Scientist: The target is RNA polymerase sigma factor TcsR from Paraclostridium sordellii: MSNLYESIRKYKCGYIEEILNILDMFDPLLNKFQRNSCYEDMKSELSLFMFNLIDNFPLEKDCFKEDKFIINYIYKALKNKFIQVNKLHQKIKSCESNIDIVALNNCDYSNLLSFVIFEDIIKDLTQNEKNIIRKIYLDRLRESEISRELNISRQAVNKTHLRALEKLKKLIN

The starting minibinder is: SELEELLAEFDDPEDQEIIRAFYDNPGNKDLLFDFMDLYDEAKDAGADEEIIEYMEEVRERYYPAN

In silico complex, binder last:
Amino acid sequence: MSNLYESIRKYKCGYIEEILNILDMFDPLLNKFQRNSCYEDMKSELSLFMFNLIDNFPLEKDCFKEDKFIINYIYKALKNKFIQVNKLHQKIKSCESNIDIVALNNCDYSNLLSFVIFEDIIKDLTQNEKNIIRKIYLDRLRESEISRELNISRQAVNKTHLRALEKLKKLIN
Amino acid sequence: SELEELLAEFDDPEDQEIIRAFYDNPGNKDLLFDFMDLYDEAKDAGADEEIIEYMEEVRERYYPAN
């Protein structure tokens, strides 16, 4: 039987293929969190978090020689991260439900009146906020695509996105 | 009997189905993680210690040889 302790130990010793055994164990949990999420990149974000968790896994603790404690440790860490990330994206979705945000979602660059209305709605945002809002709602880019395009973290994109939406929400009656 | 007492702690038929399915098929990883969610929900809801201890015993059935 493949032992999770041995898989993590070998992975940390440079047997990089052992990550597949670890993924096999937790892939059902990652898929469950993705299905329960409003954020389309949830699985990729949790996978990155899990790899960092495994890289720093405290194997020196004697309890982790039993797989049940490893499973519980990783499960709780992933669940806590899921709650954190999901809460942020639920807040973004909540801000998007306003009538003015719906207008942003329906805006089209090729329609001059639409574009003028869009630019008037966002006129008081900072240049960074405007850039992010245009990329999401006019260019239809996902936050992960914006992160790669601007070479900044997904977290920075997400925070700027939320900050912009909160400012726009305050302008609504 | 203990299983029936555990099932009675959950009102939702879907939760009861998860518990029974995992009890009958403890090697299934999907069911393990669904069961662990119900375990956490029961703990957060303040379920009786006897119920929590039994859920821990049922969870242990996933881990093959000691």

Colleague: Every structure and binding outcome here comes from prediction, and none from measurement.

Scientist: Binder D37 forms salt bridges with target K32 and K79 and hydrogen-bonds to Y75; binder R59 grazes target N72. True or false: D37W/R59Q would cost some binding.

Colleague: False; predicted binding holds about level, and the starting design remains the current lead. W37 trades the salt bridges for packing against target F33 and K79, perhaps an even exchange. Q59 makes no lasting contact.

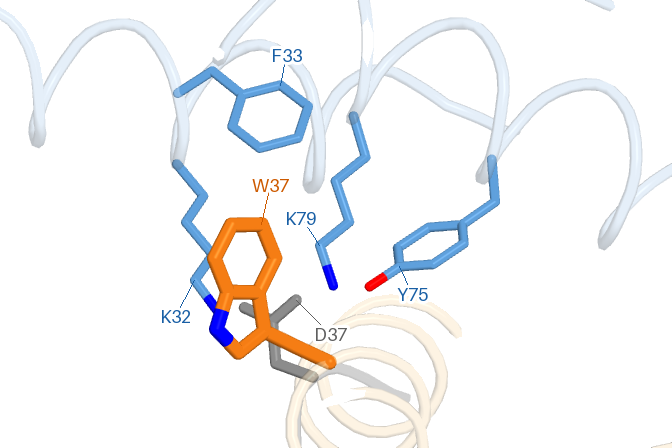
D37W, with the old side chain gray, the new one orange, and target K32, F33, Y75 and K79 blue. Only one of the repeated predictions is pictured each time, with dashes for its possible hydrogen bonds; the discussion ignores those that don't recur across predictions.

Scientist: Binder D30 rests against target P28, and binder M36 against target Y75. Would D30M/M36Q be worth keeping?

Colleague: No, predicted binding declines sharply. With no reliable pose, the cause is unclear, though polar glutamine may suit the tyrosine ring less than methionine does.

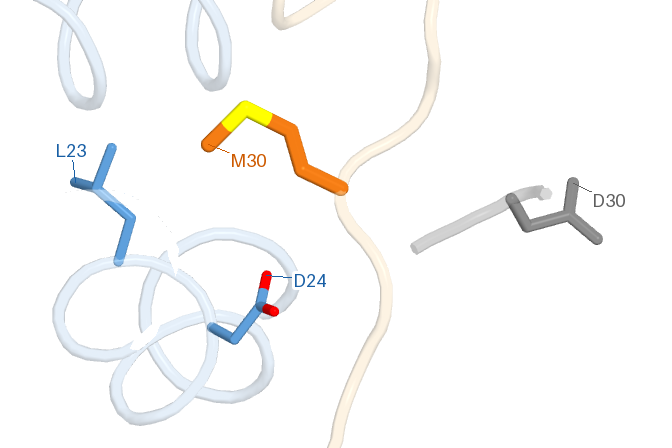
D30M with target L23 and D24, the old binder overlaid on the new pose.

Scientist: Binder K29 pairs with target D24 and touches M25 and P28; binder D34 pairs with target K32. Which way does affinity move with K29Y/D30V/D34M/D37E?

Colleague: Far downward, in the prediction, and the binder's placement is uncertain. Removing several charges that complement the target may contribute.

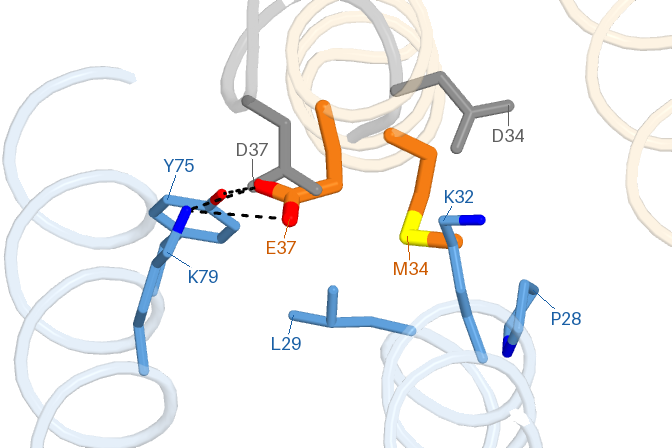
D37E and D34M with target P28, L29, K32, Y75 and K79.

Scientist: I'm thinking about E49D/R59Q. Binder E49 has no stable contact, and R59 only brushes target N72. Worth it?

Colleague: Probably, yes. A gain in binding is predicted, and this becomes the current lead. Neither new residue holds a target contact, so the contacts don't explain it.

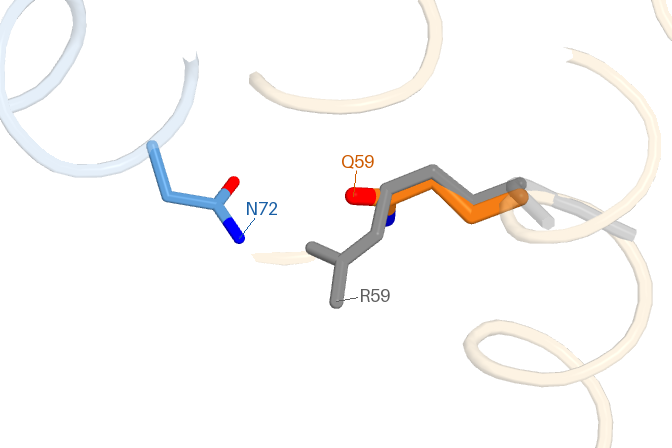
R59Q with target N72.

Scientist: True or false: K29I/D37W, replacing the binder's salt-bridge partners for target D24, K32 and K79, would cost binding.

Colleague: True, a large loss is predicted. No dependable pose emerges; losing both charged anchors may be too much for this version of the binder.

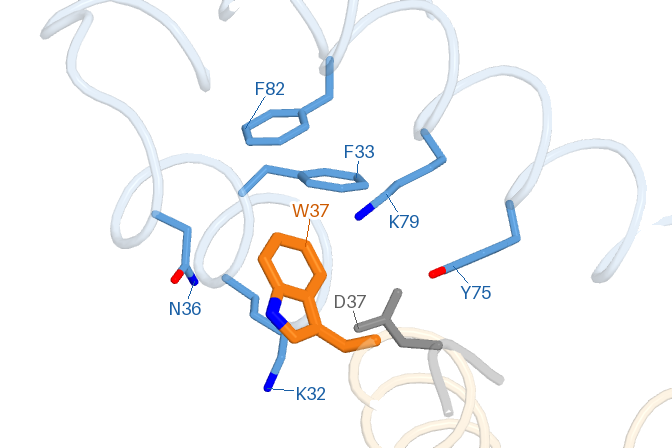
D37W with target K32, F33, N36, Y75, K79 and F82.

Scientist: Binder Y63, in a loop, lies against target K68 and I71, while binder D37 still has its salt bridges. Would D37W/Y63F be worth adopting?

Colleague: No, modelled binding declines. W37 meets target F33 and K79, and F63 adds target D67. Binder D40 loses its hydrogen bond to target Y75, and the polar losses may outweigh the added packing.

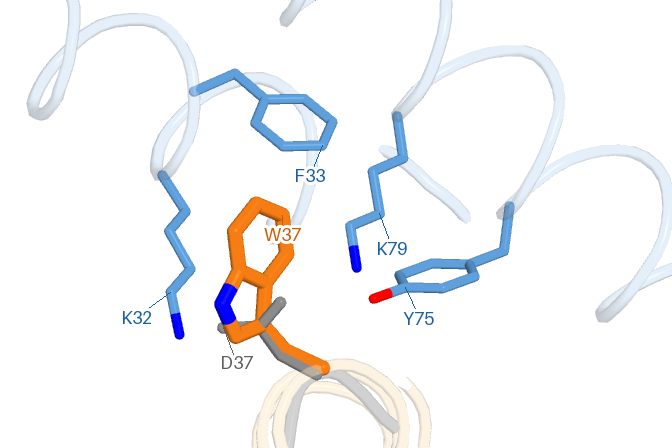
D37W with target K32, F33, Y75 and K79.

Scientist: Where does affinity go with N28S/D30E/E41L/Q59R? Of those binder residues, only D30 consistently touches the target, at P28.

Colleague: It is predicted to stay about put, so the current lead stands. E30 keeps target P28 and L41 reaches target Q155, but salt bridges from binder D37 to target K32 and binder D40 to target K76 disappear. Gains and losses may cancel.

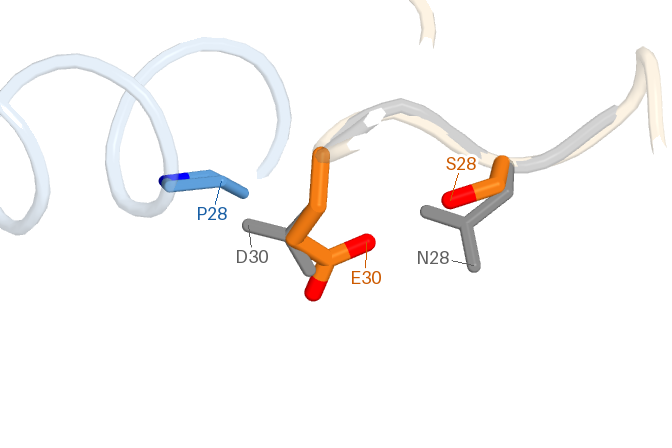
D30E and N28S with target P28, the old binder overlaid on the new pose.

Scientist: How about K29I/Y63F? Binder K29 engages target D24, M25 and P28, and binder Y63 touches target K68 and I71.

Colleague: Probably not worth it; binding is predicted to fall. F63 adds target D67, but I29 keeps only target M25, and binder F33 loses target M25 and Y75. That suggests a looser grip along binder helix 3.

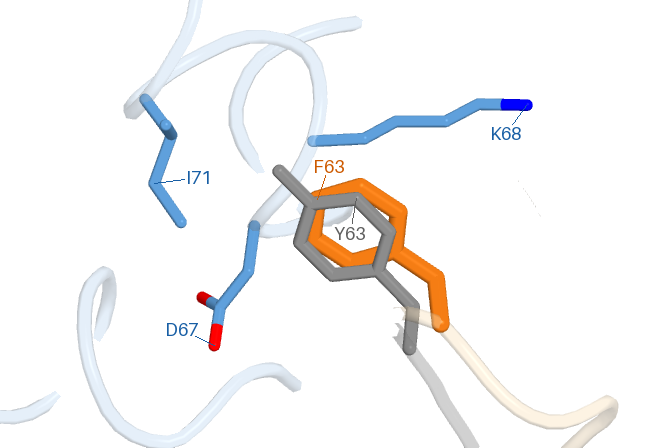
Y63F with target D67, K68 and I71.

Scientist: Binder F33 nestles among target M25, F26, L29 and Y75, one helical turn from the binder lysine paired with target D24. True or false: K29S/F33Y would cost binding.

Colleague: True, predicted binding drops steeply, leaving no trustworthy pose. A hydroxyl may fit that hydrophobic patch poorly, though the lysine's removal could also be responsible.

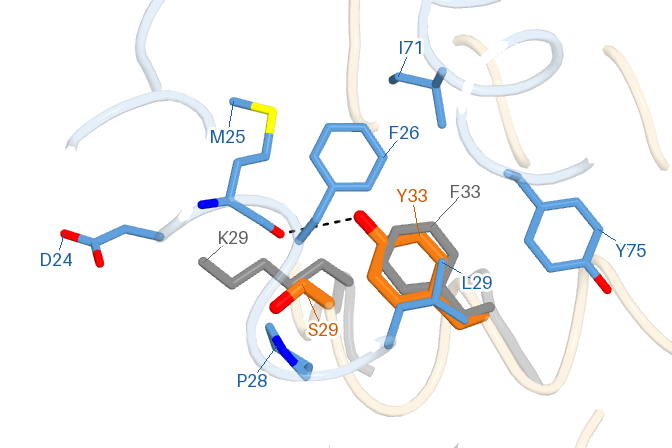
F33Y and K29S with target D24, M25, F26, P28, L29, I71 and Y75.

Scientist: Binder L32 skims target M25 and I71, and binder M36 sits against target I71, N72 and Y75. Would K29N/L32W/M36I/D37Y, which also replaces two salt-bridging residues, be worth keeping?

Colleague: No, computed binding is far weaker. The pose is uncertain, and no single substitution can be blamed.

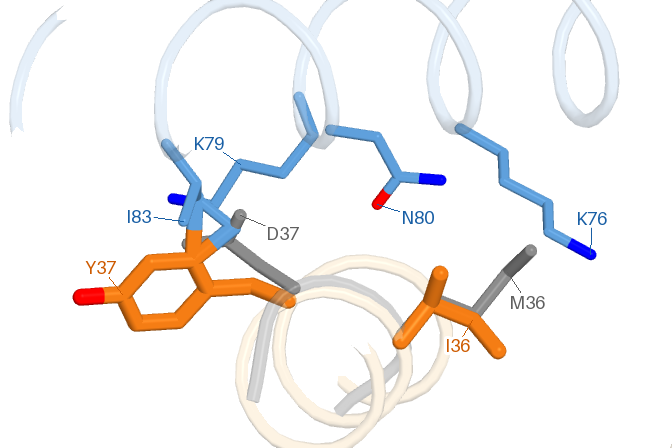
D37Y and M36I with target K76, K79, N80 and I83, the old binder overlaid on the new pose.

Scientist: Binder L6, in helix 1, has no regular target contact; D30 leans on target P28. Which direction does affinity take with L6V/D30G?

Colleague: Slightly upward in the prediction, making this the current lead. V6 stays off the interface and G30 hardly reaches P28, so the contacts offer no clear reason.

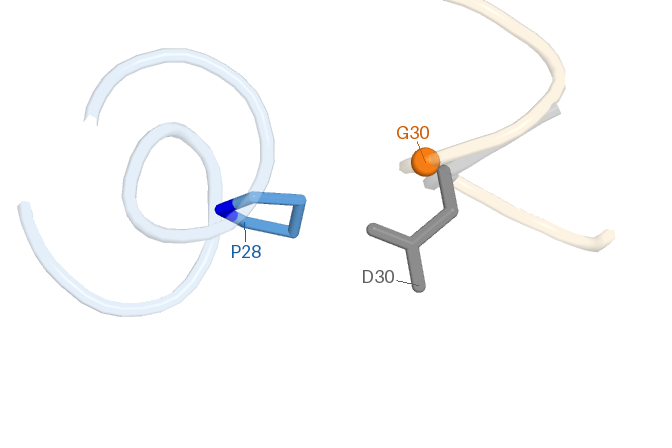
D30G with target P28.

Scientist: Consider I18V/K29I/D37W/K43V. Binder I18 and K43 lack stable contacts, while K29 and D37 bridge to target D24, K32 and K79. Worth it?

Colleague: Probably; a slight gain is predicted, and it becomes the current lead. I29 touches target M25, while W37 lies against target F33, K79 and F82, keeping a backbone hydrogen bond with Y75. K29I/D37W fares badly in round five, so its effect seems to depend on the surrounding substitutions.

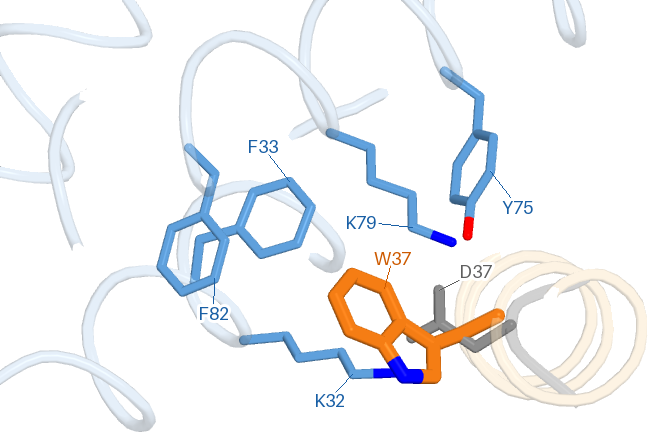
D37W with target K32, F33, Y75, K79 and F82.

Scientist: Binder E2 has no lasting contact, and Y63 still touches target K68 and I71. True or false: E2Q/Y63F would cost binding.

Colleague: False; it gains predicted binding and becomes the current lead. Q2 stays off the interface, while F63 adds target D67. Binder M36 regains target I71 and binder Y39 engages target R142 and S144, though W37 loses target F82. A shift in seating may help, since Y63F accompanies losses in earlier rounds.

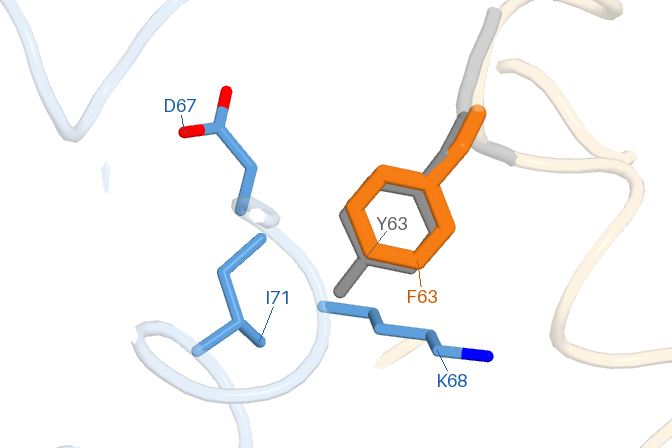
Y63F with target D67, K68 and I71, the old binder overlaid on the new pose.

Scientist: Binder D49 now pairs with target R154 and hydrogen-bonds to Q155; binder F63 touches target D67, K68 and I71. Would D49E/F63Y be worth adopting?

Colleague: No, expected binding declines. E49 loses both partners, Y63 loses D67, and the contacts just gained by binder M36 and Y39 vanish. The shorter acid, the hydroxyl-free ring, or both may fit this pose better.

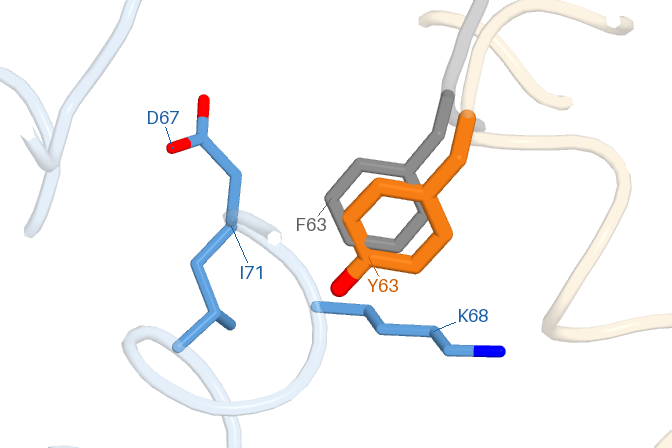
F63Y with target D67, K68 and I71.

Scientist: Which way does affinity move with L32F/M36G/W37D/A45D? Binder L32 grazes target I71, M36 covers target I71, N72 and Y75, and W37 meets target F33, Y75 and K79. Binder A45 has no stable contact.

Colleague: Far downward, by prediction, and the pose changes. F32 contacts target I71 and Y75, and D37 pairs with target K32, but G36 scarcely reaches target Y75. Glycine removes packing and may destabilize the helix.

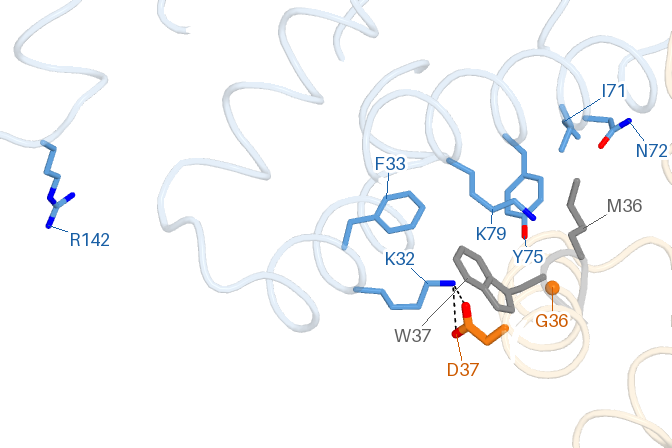
W37D and M36G with target K32, F33, I71, N72, Y75, K79 and R142.

Scientist: Which design comes out best overall?

Colleague: The one carrying E2Q/L6V/I18V/K29I/D30G/D37W/K43V/E49D/R59Q/Y63F, predicted to bind far better than the start: SQLEEVLAEFDDPEDQEVIRAFYDNPGNIGLLFDFMWLYDEAVDAGADDEIIEYMEEVQERYFPAN

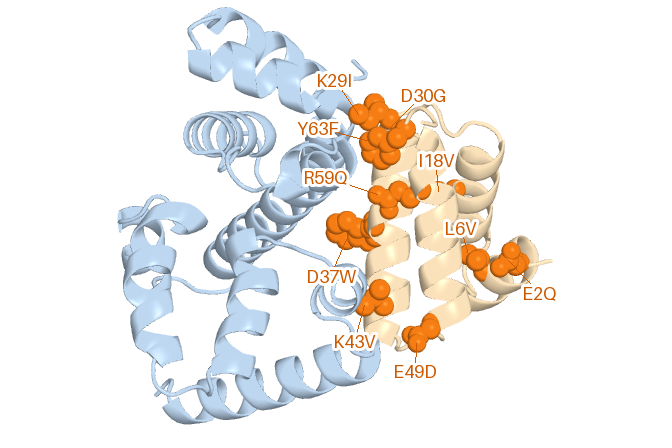
The final complex, target pale blue and binder pale orange, with side chains that differ from the start as orange spheres.

Scientist: What does this target want from a binder?

Colleague: The predictions favor a hydrophobic face on binder helix 3: I29 on target M25, F33 on target F26 and L29, M36 on target I71, N72 and Y75, and W37 on target F33 and K79. Binder aromatics Y39 and F63 extend the packing to target R142 and I71, respectively.

Around that face, they favor acids opposite basic residues: binder D34 with target K32, D40 with target K76 and K79, D49 with target R154, E56 with target R148, and E60 with target K68. Binder Q59 adds hydrogen bonds to target N72 and R142.

They disfavor every combination tried that replaces binder F33 or M36, although no substitution is tested alone. Binder I29, W37 and F63 appear in both gains and losses, so avoid assuming they transfer to another design.